Client: The target is a HicA family toxin, part of a type II toxin-antitoxin system from Chloroflexota. HicA toxins are generally small RNA-cutting enzymes that a partner antitoxin keeps in check. The binder is an antibody Fv, one heavy and one light variable domain, with each chain numbered straight through from its first residue.
Target: MPANIEIFNMPRRYTPREVERIVRRLGWEFSHQTGSHVIYTKPGFSHVVIPESRSQVRVGTLASVCRQLGVTRFEFDKIALEVL
Starting design: VH: QVQLVQSGAEVKKPGASVKVSCKASGYDFDDYNISWVRQAPGQGIEWMGWIDPEDGKTNYAQKVQGRVTMTTDRSTSTAYMDLRSLRSDDTAVYYCARVYDDDIGGEEIYDGMDVWGQGTTVTVSS VL: DVVMTQSPLSLPVTLGQPASISCRSSQSLVTKGGDNALNWFQQRPGQSPRRLIYKGSNRDSGVPDRFSGSGSGTDFTLKISRVEAEDVGFYYCMQSLQKPYTFGGGTKVEIK

Here is the predicted structure of the unmutated complex.
Amino acid sequence: MPANIEIFNMPRRYTPREVERIVRRLGWEFSHQTGSHVIYTKPGFSHVVIPESRSQVRVGTLASVCRQLGVTRFEFDKIALEVL
Amino acid sequence: QVQLVQSGAEVKKPGASVKVSCKASGYDFDDYNISWVRQAPGQGIEWMGWIDPEDGKTNYAQKVQGRVTMTTDRSTSTAYMDLRSLRSDDTAVYYCARVYDDDIGGEEIYDGMDVWGQGTTVTVSS
Amino acid sequence: DVVMTQSPLSLPVTLGQPASISCRSSQSLVTKGGDNALNWFQQRPGQSPRRLIYKGSNRDSGVPDRFSGSGSGTDFTLKISRVEAEDVGFYYCMQSLQKPYTFGGGTKVEIK
Repeated sequence: MPANIEIFNMPRRYTPREVERIVRRLGWEFSHQTGSHVIYTKPGFSHVVIPESRSQVRVGTLASVCRQLGVTRFEFDKIALEVL
Repeated sequence: QVQLVQSGAEVKKPGASVKVSCKASGYDFDDYNISWVRQAPGQGIEWMGWIDPEDGKTNYAQKVQGRVTMTTDRSTSTAYMDLRSLRSDDTAVYYCARVYDDDIGGEEIYDGMDVWGQGTTVTVSS
Repeated sequence: DVVMTQSPLSLPVTLGQPASISCRSSQSLVTKGGDNALNWFQQRPGQSPRRLIYKGSNRDSGVPDRFSGSGSGTDFTLKISRVEAEDVGFYYCMQSLQKPYTFGGGTKVEIK
């Protein structure tokens, strides 16, 4: 059970493209890009910043995205199951 | 458990090179940068640089620029620090430590060096 | 580079008494988000450093509550409310606002 258990016990990882799909599903729309940072906006809500500099979004960066979206990580992961 | 386990002590002559390894376990190696610091006998801690294991990007302190190469092997979750043209004042304990780097907005602070390796003593003497 | 200055350099203390260590930076360590990019480390004799405090005042998991960090901007303090024998060693502050990361010169805590 060692390698497979280790994989299943790790938090779900997302690419920047996958995060963008979830952000769009929640109603944010692409605004602009500054370097490797993609900015999404939604009227009445905070903007969401998604860095594209890495092939996978780091766990702390994903926590920041969730905070900007106003969702828990659990809610984010559930939406991912529907969209991805 | 998050661990960083370093290679053993080294004794070198001036002009030689040393390569110290730092094997990570218990976390996703790509989620954190690896910083290297050193501590000369009876001295404080000096930052040498860091490496991003995902893309190999590095940042070196000016004092060691040109003599140090930091690399990673993602398949073994191991970081390496290679210091060349050793001098007697390179005698120190060398530590690796993991560092979180979140570049959202440029204002996220690093949660710096929460886990450290056990240290590798490098002695440079003639 | 951000210069970090610690005082005192040596801190002899009686068991059970409080200890206070000061760290000053050459520039503000406050991020736009209001966090302090300041860390405190303990190094016991013969051991590697261990992080005690991050973001100026947040205690790491497993760190006893007799340790506390305070301060903001350029002035920071690490306090040990009642010094125990196991607290002997060196203490370092480090700024993590910008590279290169820089450390204070250290404070040696020892029992009188």
How does the starting design sit on the toxin?

Consultant: The model can't place it reliably, so no contact can be read from it. Keep in mind that every structure and every verdict on binding here is computed, derived from how good a modelled interface looks, and nothing has been measured. What the sequences do show is a toxin with many arginines and an antibody with many aspartates and glutamates in its heavy-chain loops. Each variant is judged against the incumbent, the best design so far.

Client: Take heavy N33R+E108H. N33 is in CDR-H1 and E108 is in CDR-H3.

Consultant: Neither old residue has a readable contact, because the incumbent has no dependable pose. The variant is less likely to bind, by the model, so the starting design remains the incumbent. The new arginine and histidine can't be placed with confidence either. One inference is charge: the pair adds a positive group and removes a negative one, which should suit an arginine-rich toxin poorly. The two substitutions aren't separated.

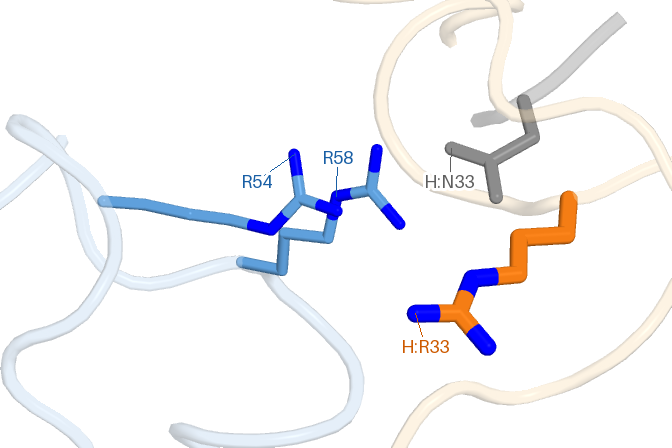
Heavy N33R, with the old side chain in gray, the new one in orange and target residues R54 and R58 in blue. These views use one predicted model apiece and draw its polar contacts as dashes; the text follows the consensus of the predictions, so the two can differ.

Client: What about heavy P53L, in CDR-H2?

Consultant: P53 has no readable contact to lose. The variant scores below the incumbent, which stays in place. L53 can't be placed reliably, so contacts don't explain the result. Proline is rigid and leucine is flexible, so a change in loop shape is possible, but that is only a guess.

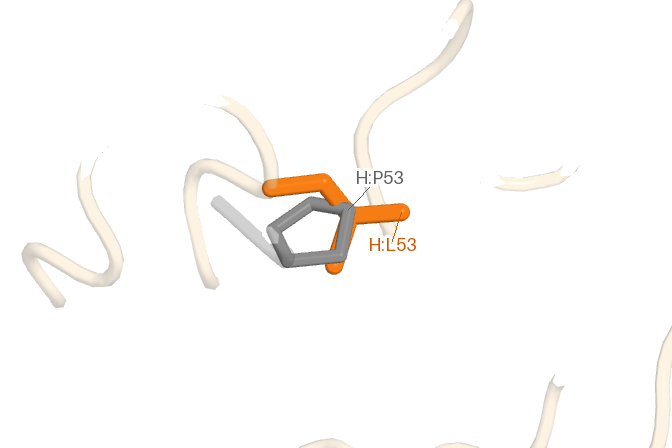
Heavy P53L, with the old binder laid onto the new pose and no target residue close enough to draw.

Client: Next, heavy D28N in CDR-H1. It is a small change that swaps an acid for its neutral amide.

Consultant: Here too, the old residue's contacts are unknown. The substitution brings a predicted loss, and the incumbent is kept. N28 has no dependable placement. The likely reason is the missing negative charge, which could have attracted a toxin arginine.

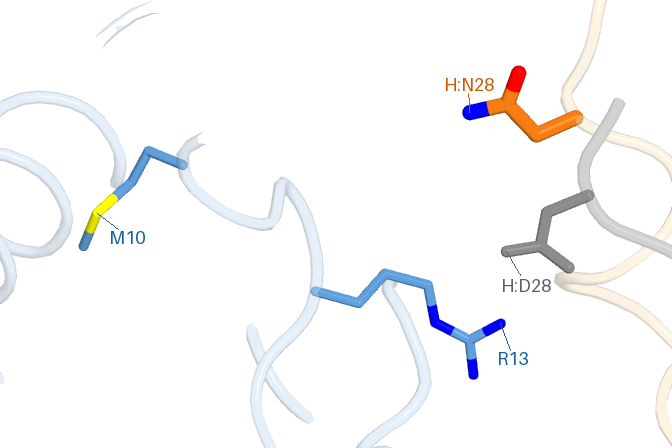
Heavy D28N, shown with target residues M10 and R13.

Client: And heavy D28N+D30F, which puts a phenylalanine two positions along in the same loop?

Consultant: D28 and D30 both start without readable contacts. This variant is also predicted to weaken binding, so the starting design is still the incumbent. The pose remains unreliable. Two negative charges are gone, which fits the same charge argument, but nothing here shows how much F30 contributes by itself.

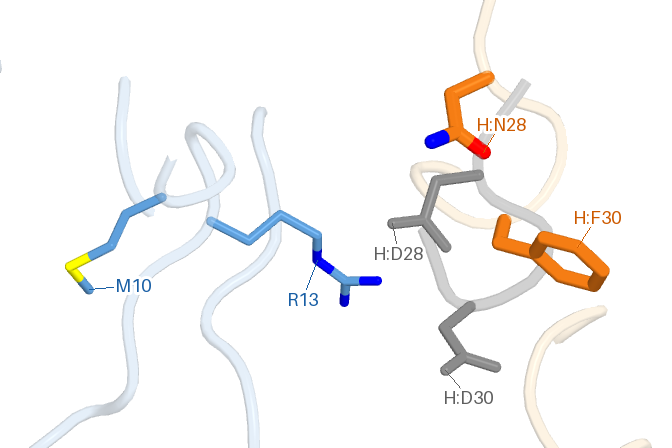
Heavy D28N and D30F, shown with target residues M10 and R13.

Client: Consider heavy I104A, which trims a bulky side chain in CDR-H3 to a single methyl group.

Consultant: I104 has no contact that can be trusted. The variant is more likely to bind, by the model, and becomes the incumbent. Contacts can now be read: the backbone of A104 hydrogen-bonds to the toxin's Q68. A plausible reason is size, since a smaller side chain may let the loop come closer.

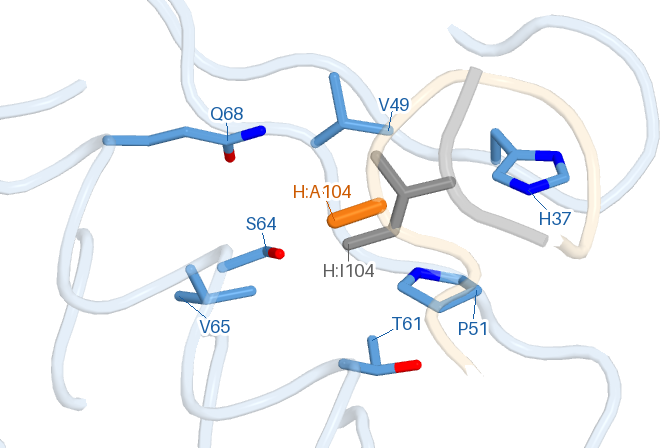
Heavy I104A, shown with target residues H37, V49, P51, T61, S64, V65 and Q68.

Client: With A104 in the incumbent, how does heavy Y100E+A104Y do? Both positions are in CDR-H3.

Consultant: In the incumbent, Y100 lies against the toxin's G60, and A104 has its backbone bond to Q68. The pair is predicted to be damaging, by a wide margin, and isn't carried forward. Neither new residue has a dependable placement. The variant gives up an aromatic surface at 100 and puts bulk at 104, and either could be to blame; the test doesn't say which.

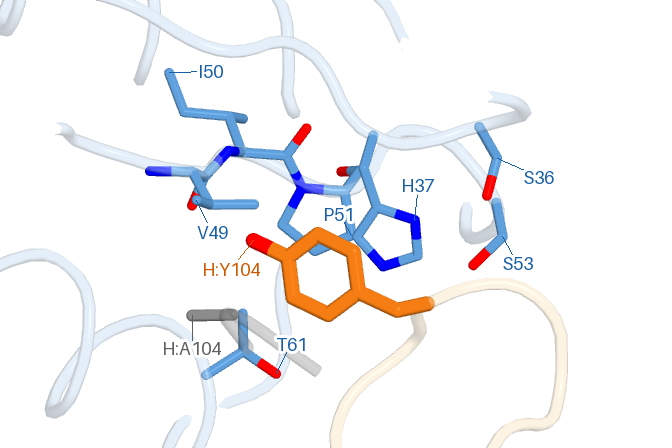
Heavy A104Y, laid onto the earlier design's pose and shown with target residues S36, H37, V49, I50, P51, S53 and T61.

Client: Heavy Y27I+N33H changes two CDR-H1 residues. What do they touch beforehand?

Consultant: Y27 only grazes the toxin's M10, while N33 hydrogen-bonds to its R58. The variant scores below the incumbent, which is retained. I27 reaches nothing steadily, and H33 has just a marginal contact with R54 and R58. Elsewhere, heavy E54 and D101 gain salt bridges to R58 and R54, and D101 also pairs backbone to backbone with T61. Against that, D31 loses hydrogen bonds to R58 and V59, and E54 loses one to S55. The lost N33 bond is a likely factor, though the two substitutions come together.

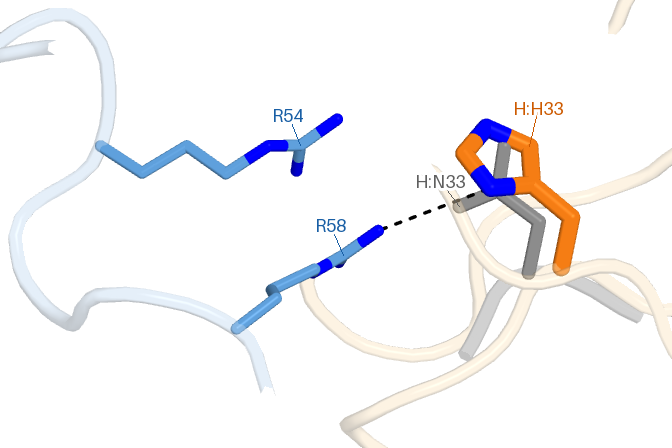
Heavy N33H, shown with target residues R54 and R58.

Client: Now heavy G106I+E108L, further along CDR-H3. Both bring in greasy side chains.

Consultant: G106 slightly touches the toxin's H37, and E108 forms a salt bridge with R54. By the model there is a large predicted gain, and the variant becomes the incumbent. Oddly, neither I106 nor L108 has a steady contact with the toxin, so the gain comes despite a lost salt bridge. The contacts don't explain it. Better packing within the antibody is conceivable for oily residues, but unproven, and the credit can't be divided between the two.

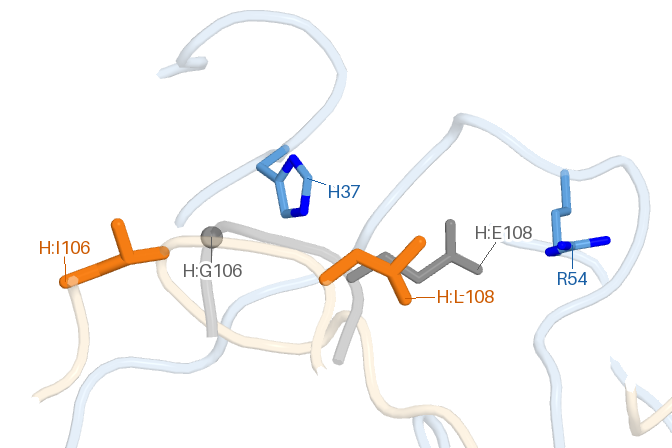
Heavy G106I and E108L, shown with target residues H37 and R54.

Client: Light Y101F removes one hydroxyl group in CDR-L3. Does that residue reach the toxin?

Consultant: No, Y101 has no steady contact with it. The substitution is predicted to be advantageous, and the variant becomes the incumbent. F101 doesn't reach the toxin either. The one new contact is on the other chain, where heavy D28 now rests against R13. How a light-chain change would lead to that isn't clear from the contacts.

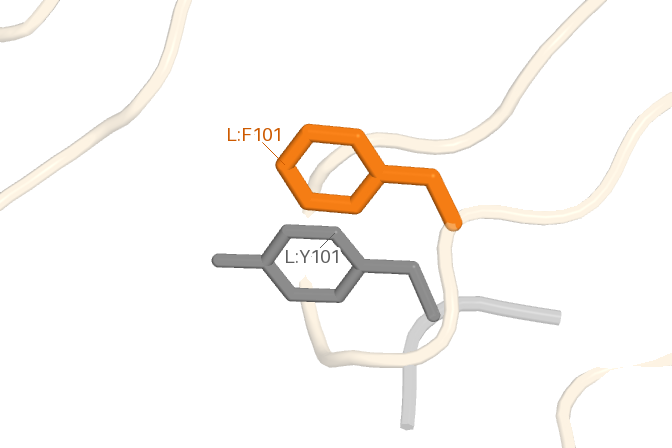
Light Y101F, with no target residue close enough to draw.

Client: What does heavy D52M do in CDR-H2?

Consultant: D52 forms salt bridges with two toxin arginines, R54 and R58. Its replacement brings a large predicted loss, so the incumbent stands. M52 just brushes the same two arginines. Methionine has no charge, so the likely reason is that it can't replace the attraction aspartate provides.

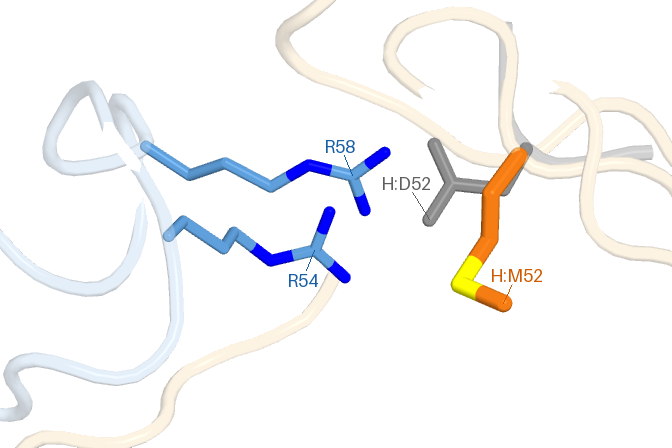
Heavy D52M, shown with target residues R54 and R58.

Client: Heavy A104I restores the starting residue, but in the current incumbent. What happens?

Consultant: A104 packs against S64, and its backbone bonds to Q68. The variant falls far below the incumbent in predicted binding and is dropped. I104 packs against P51 instead, and both of the alanine's contacts are gone. The larger side chain probably doesn't fit where alanine does. This tests position 104 alone, and it agrees with the earlier gain from I104A.

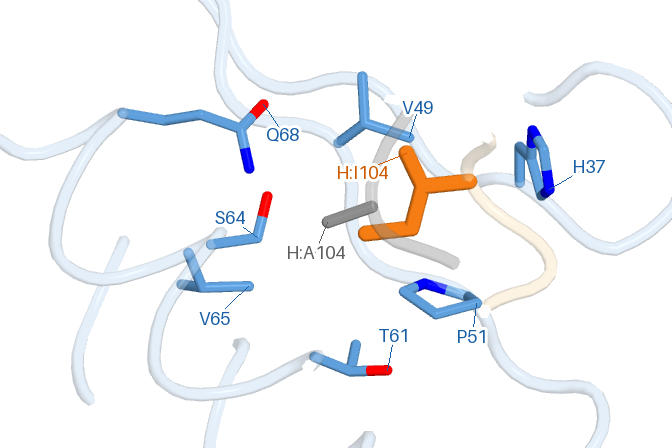
Heavy A104I, shown with target residues H37, V49, P51, T61, S64, V65 and Q68.

Client: And heavy Y100R, in the same loop?

Consultant: Y100 packs on G60. With arginine there, the variant is less likely to bind, by the model, and the incumbent doesn't change. R100 still packs, now on both V59 and G60, and D101 gains a salt bridge with R54. The D31 backbone bond to R58 is lost, however. Contact alone evidently isn't enough; the flat aromatic ring may suit this spot better than a long charged chain.

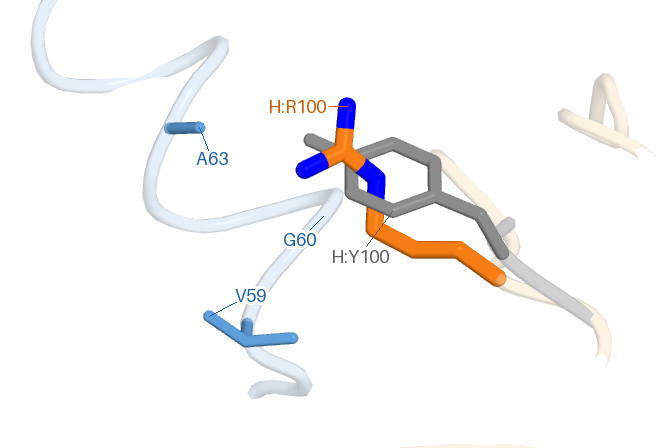
Heavy Y100R, shown with target residues V59, G60 and A63.

Client: Heavy G26K plus light A37I touches both chains, at CDR-H1 and CDR-L1. How does it compare?

Consultant: Neither G26 nor A37 has a steady contact with the toxin. The pair is predicted to strengthen binding, and the variant is the new incumbent. K26 and I37 make no steady contact either, so the interface offers no explanation, and the gain can't be assigned to one or the other.

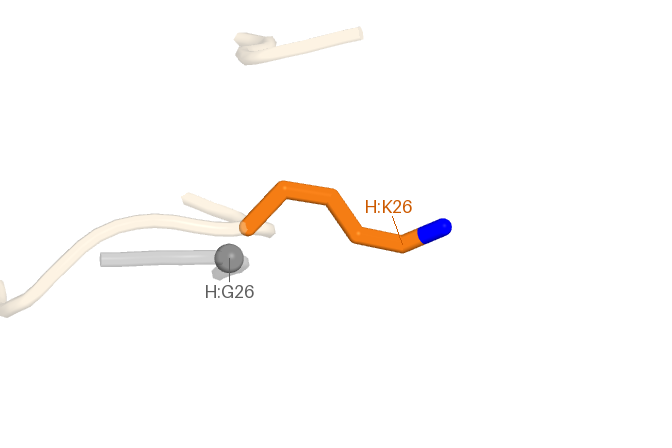
Heavy G26K, with no target residue close enough to draw.

Client: Consider heavy D101Y, an acid swapped for an aromatic in CDR-H3.

Consultant: D101 forms a salt bridge with R58. The model predicts a large loss for the variant, so the incumbent holds. Y101 is hardly idle: it packs on R54 and R58 and pairs backbone to backbone with T61, while D31 packs on R58. The likely shortfall is charge, since tyrosine is neutral and can't form the salt bridge.

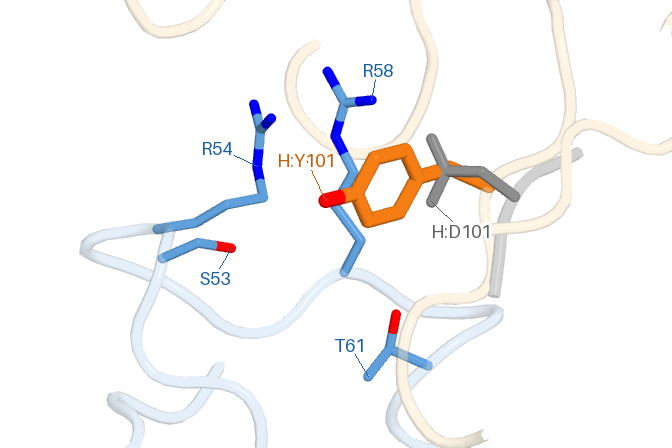
Heavy D101Y, shown with target residues S53, R54, R58 and T61.

Client: Heavy D52W puts a large aromatic at the CDR-H2 position already tried with methionine. Does the size help?

Consultant: D52 still bridges R54 and R58 in the incumbent. The tryptophan variant is predicted to be badly damaging, and the incumbent stays. W52 packs on R58, E54 picks up a salt bridge to R58, and A104 packs on T61. But D30, D31 and N33 all lose hydrogen bonds to R58, and light K55 ends up near R67, positive beside positive. As with methionine, the missing negative charge is the likeliest cause.

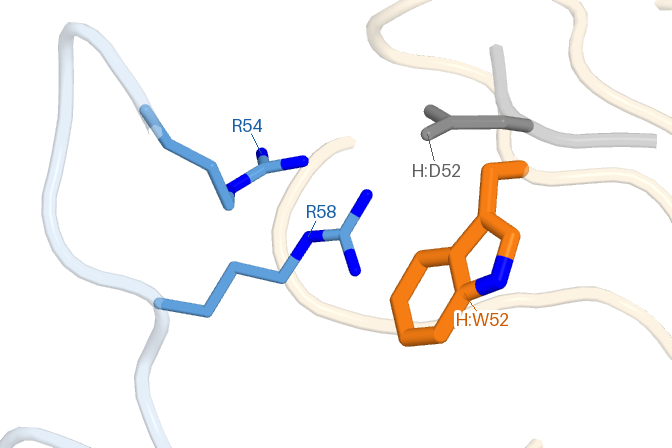
Heavy D52W, shown with target residues R54 and R58.

Client: Heavy Y100A cuts the tyrosine back to a methyl group. What is the prediction?

Consultant: Y100 packs on G60, as before. The variant is predicted to bind less well than the incumbent, which is kept. A100 has no steady contact. E54 and D101 gain salt bridges to R58 and R54, and D101 pairs with the T61 backbone, yet D31 loses its backbone bond to R58. The simplest inference is that the aromatic surface is missed.

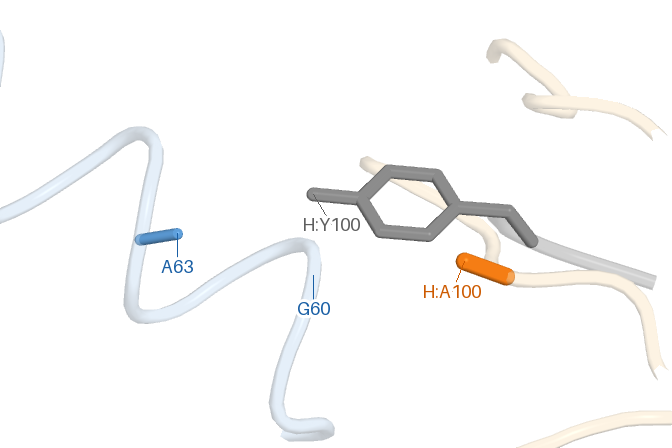
Heavy Y100A, shown with target residues G60 and A63.

Client: Which design is best overall, then?

Consultant: It is the incumbent carrying heavy G26K+I104A+G106I+E108L and light A37I+Y101F. By the model it is far more likely to bind than the starting design, and its pose is now confident.
Final design: VH: QVQLVQSGAEVKKPGASVKVSCKASKYDFDDYNISWVRQAPGQGIEWMGWIDPEDGKTNYAQKVQGRVTMTTDRSTSTAYMDLRSLRSDDTAVYYCARVYDDDAGIELIYDGMDVWGQGTTVTVSS VL: DVVMTQSPLSLPVTLGQPASISCRSSQSLVTKGGDNILNWFQQRPGQSPRRLIYKGSNRDSGVPDRFSGSGSGTDFTLKISRVEAEDVGFYYCMQSLQKPFTFGGGTKVEIK

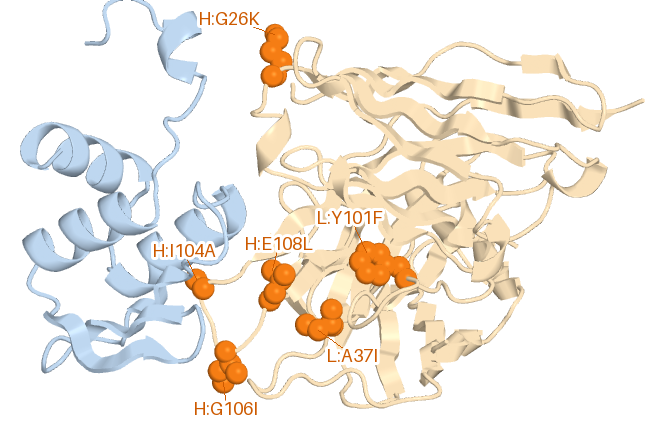
The whole final complex, with the target in pale blue, the binder in pale orange and the side chains that differ from the start as orange spheres.

Client: What does this toxin want from a binder?

Consultant: The predictions favor a heavy chain that brings negative charge to the toxin's arginines. In the final model, D52 bridges R54 and R58, E54 bridges R54, D101 bridges R58, and D28 and D31 bridge R13. Keep an acid at 52, where both neutral replacements score far lower, and at 101, where tyrosine does. D28N also scores lower, though it was tried before any pose was reliable. E54 and D31 were never varied.

Acid isn't needed everywhere, though. E108 loses its salt bridge in a pair that scores far higher, so a contact on its own doesn't prove a residue is worth keeping.

Position 100 favors an aromatic: alanine and arginine each score lower alone, and glutamate fails in a pair. Position 104 wants a small side chain, so avoid isoleucine, and probably tyrosine, which was tried only in a pair. N33 offers a polar hydrogen bond to R58, and both variants that replace it score lower, each with a second change. D102 and D103, untested, also contact the toxin, at G60, S64, H37, T61 and P51.

The gains from heavy G26K, G106I and E108L and light A37I and Y101F come without steady toxin contacts of their own. Treat them as useful in this model, not as rules about the toxin's surface.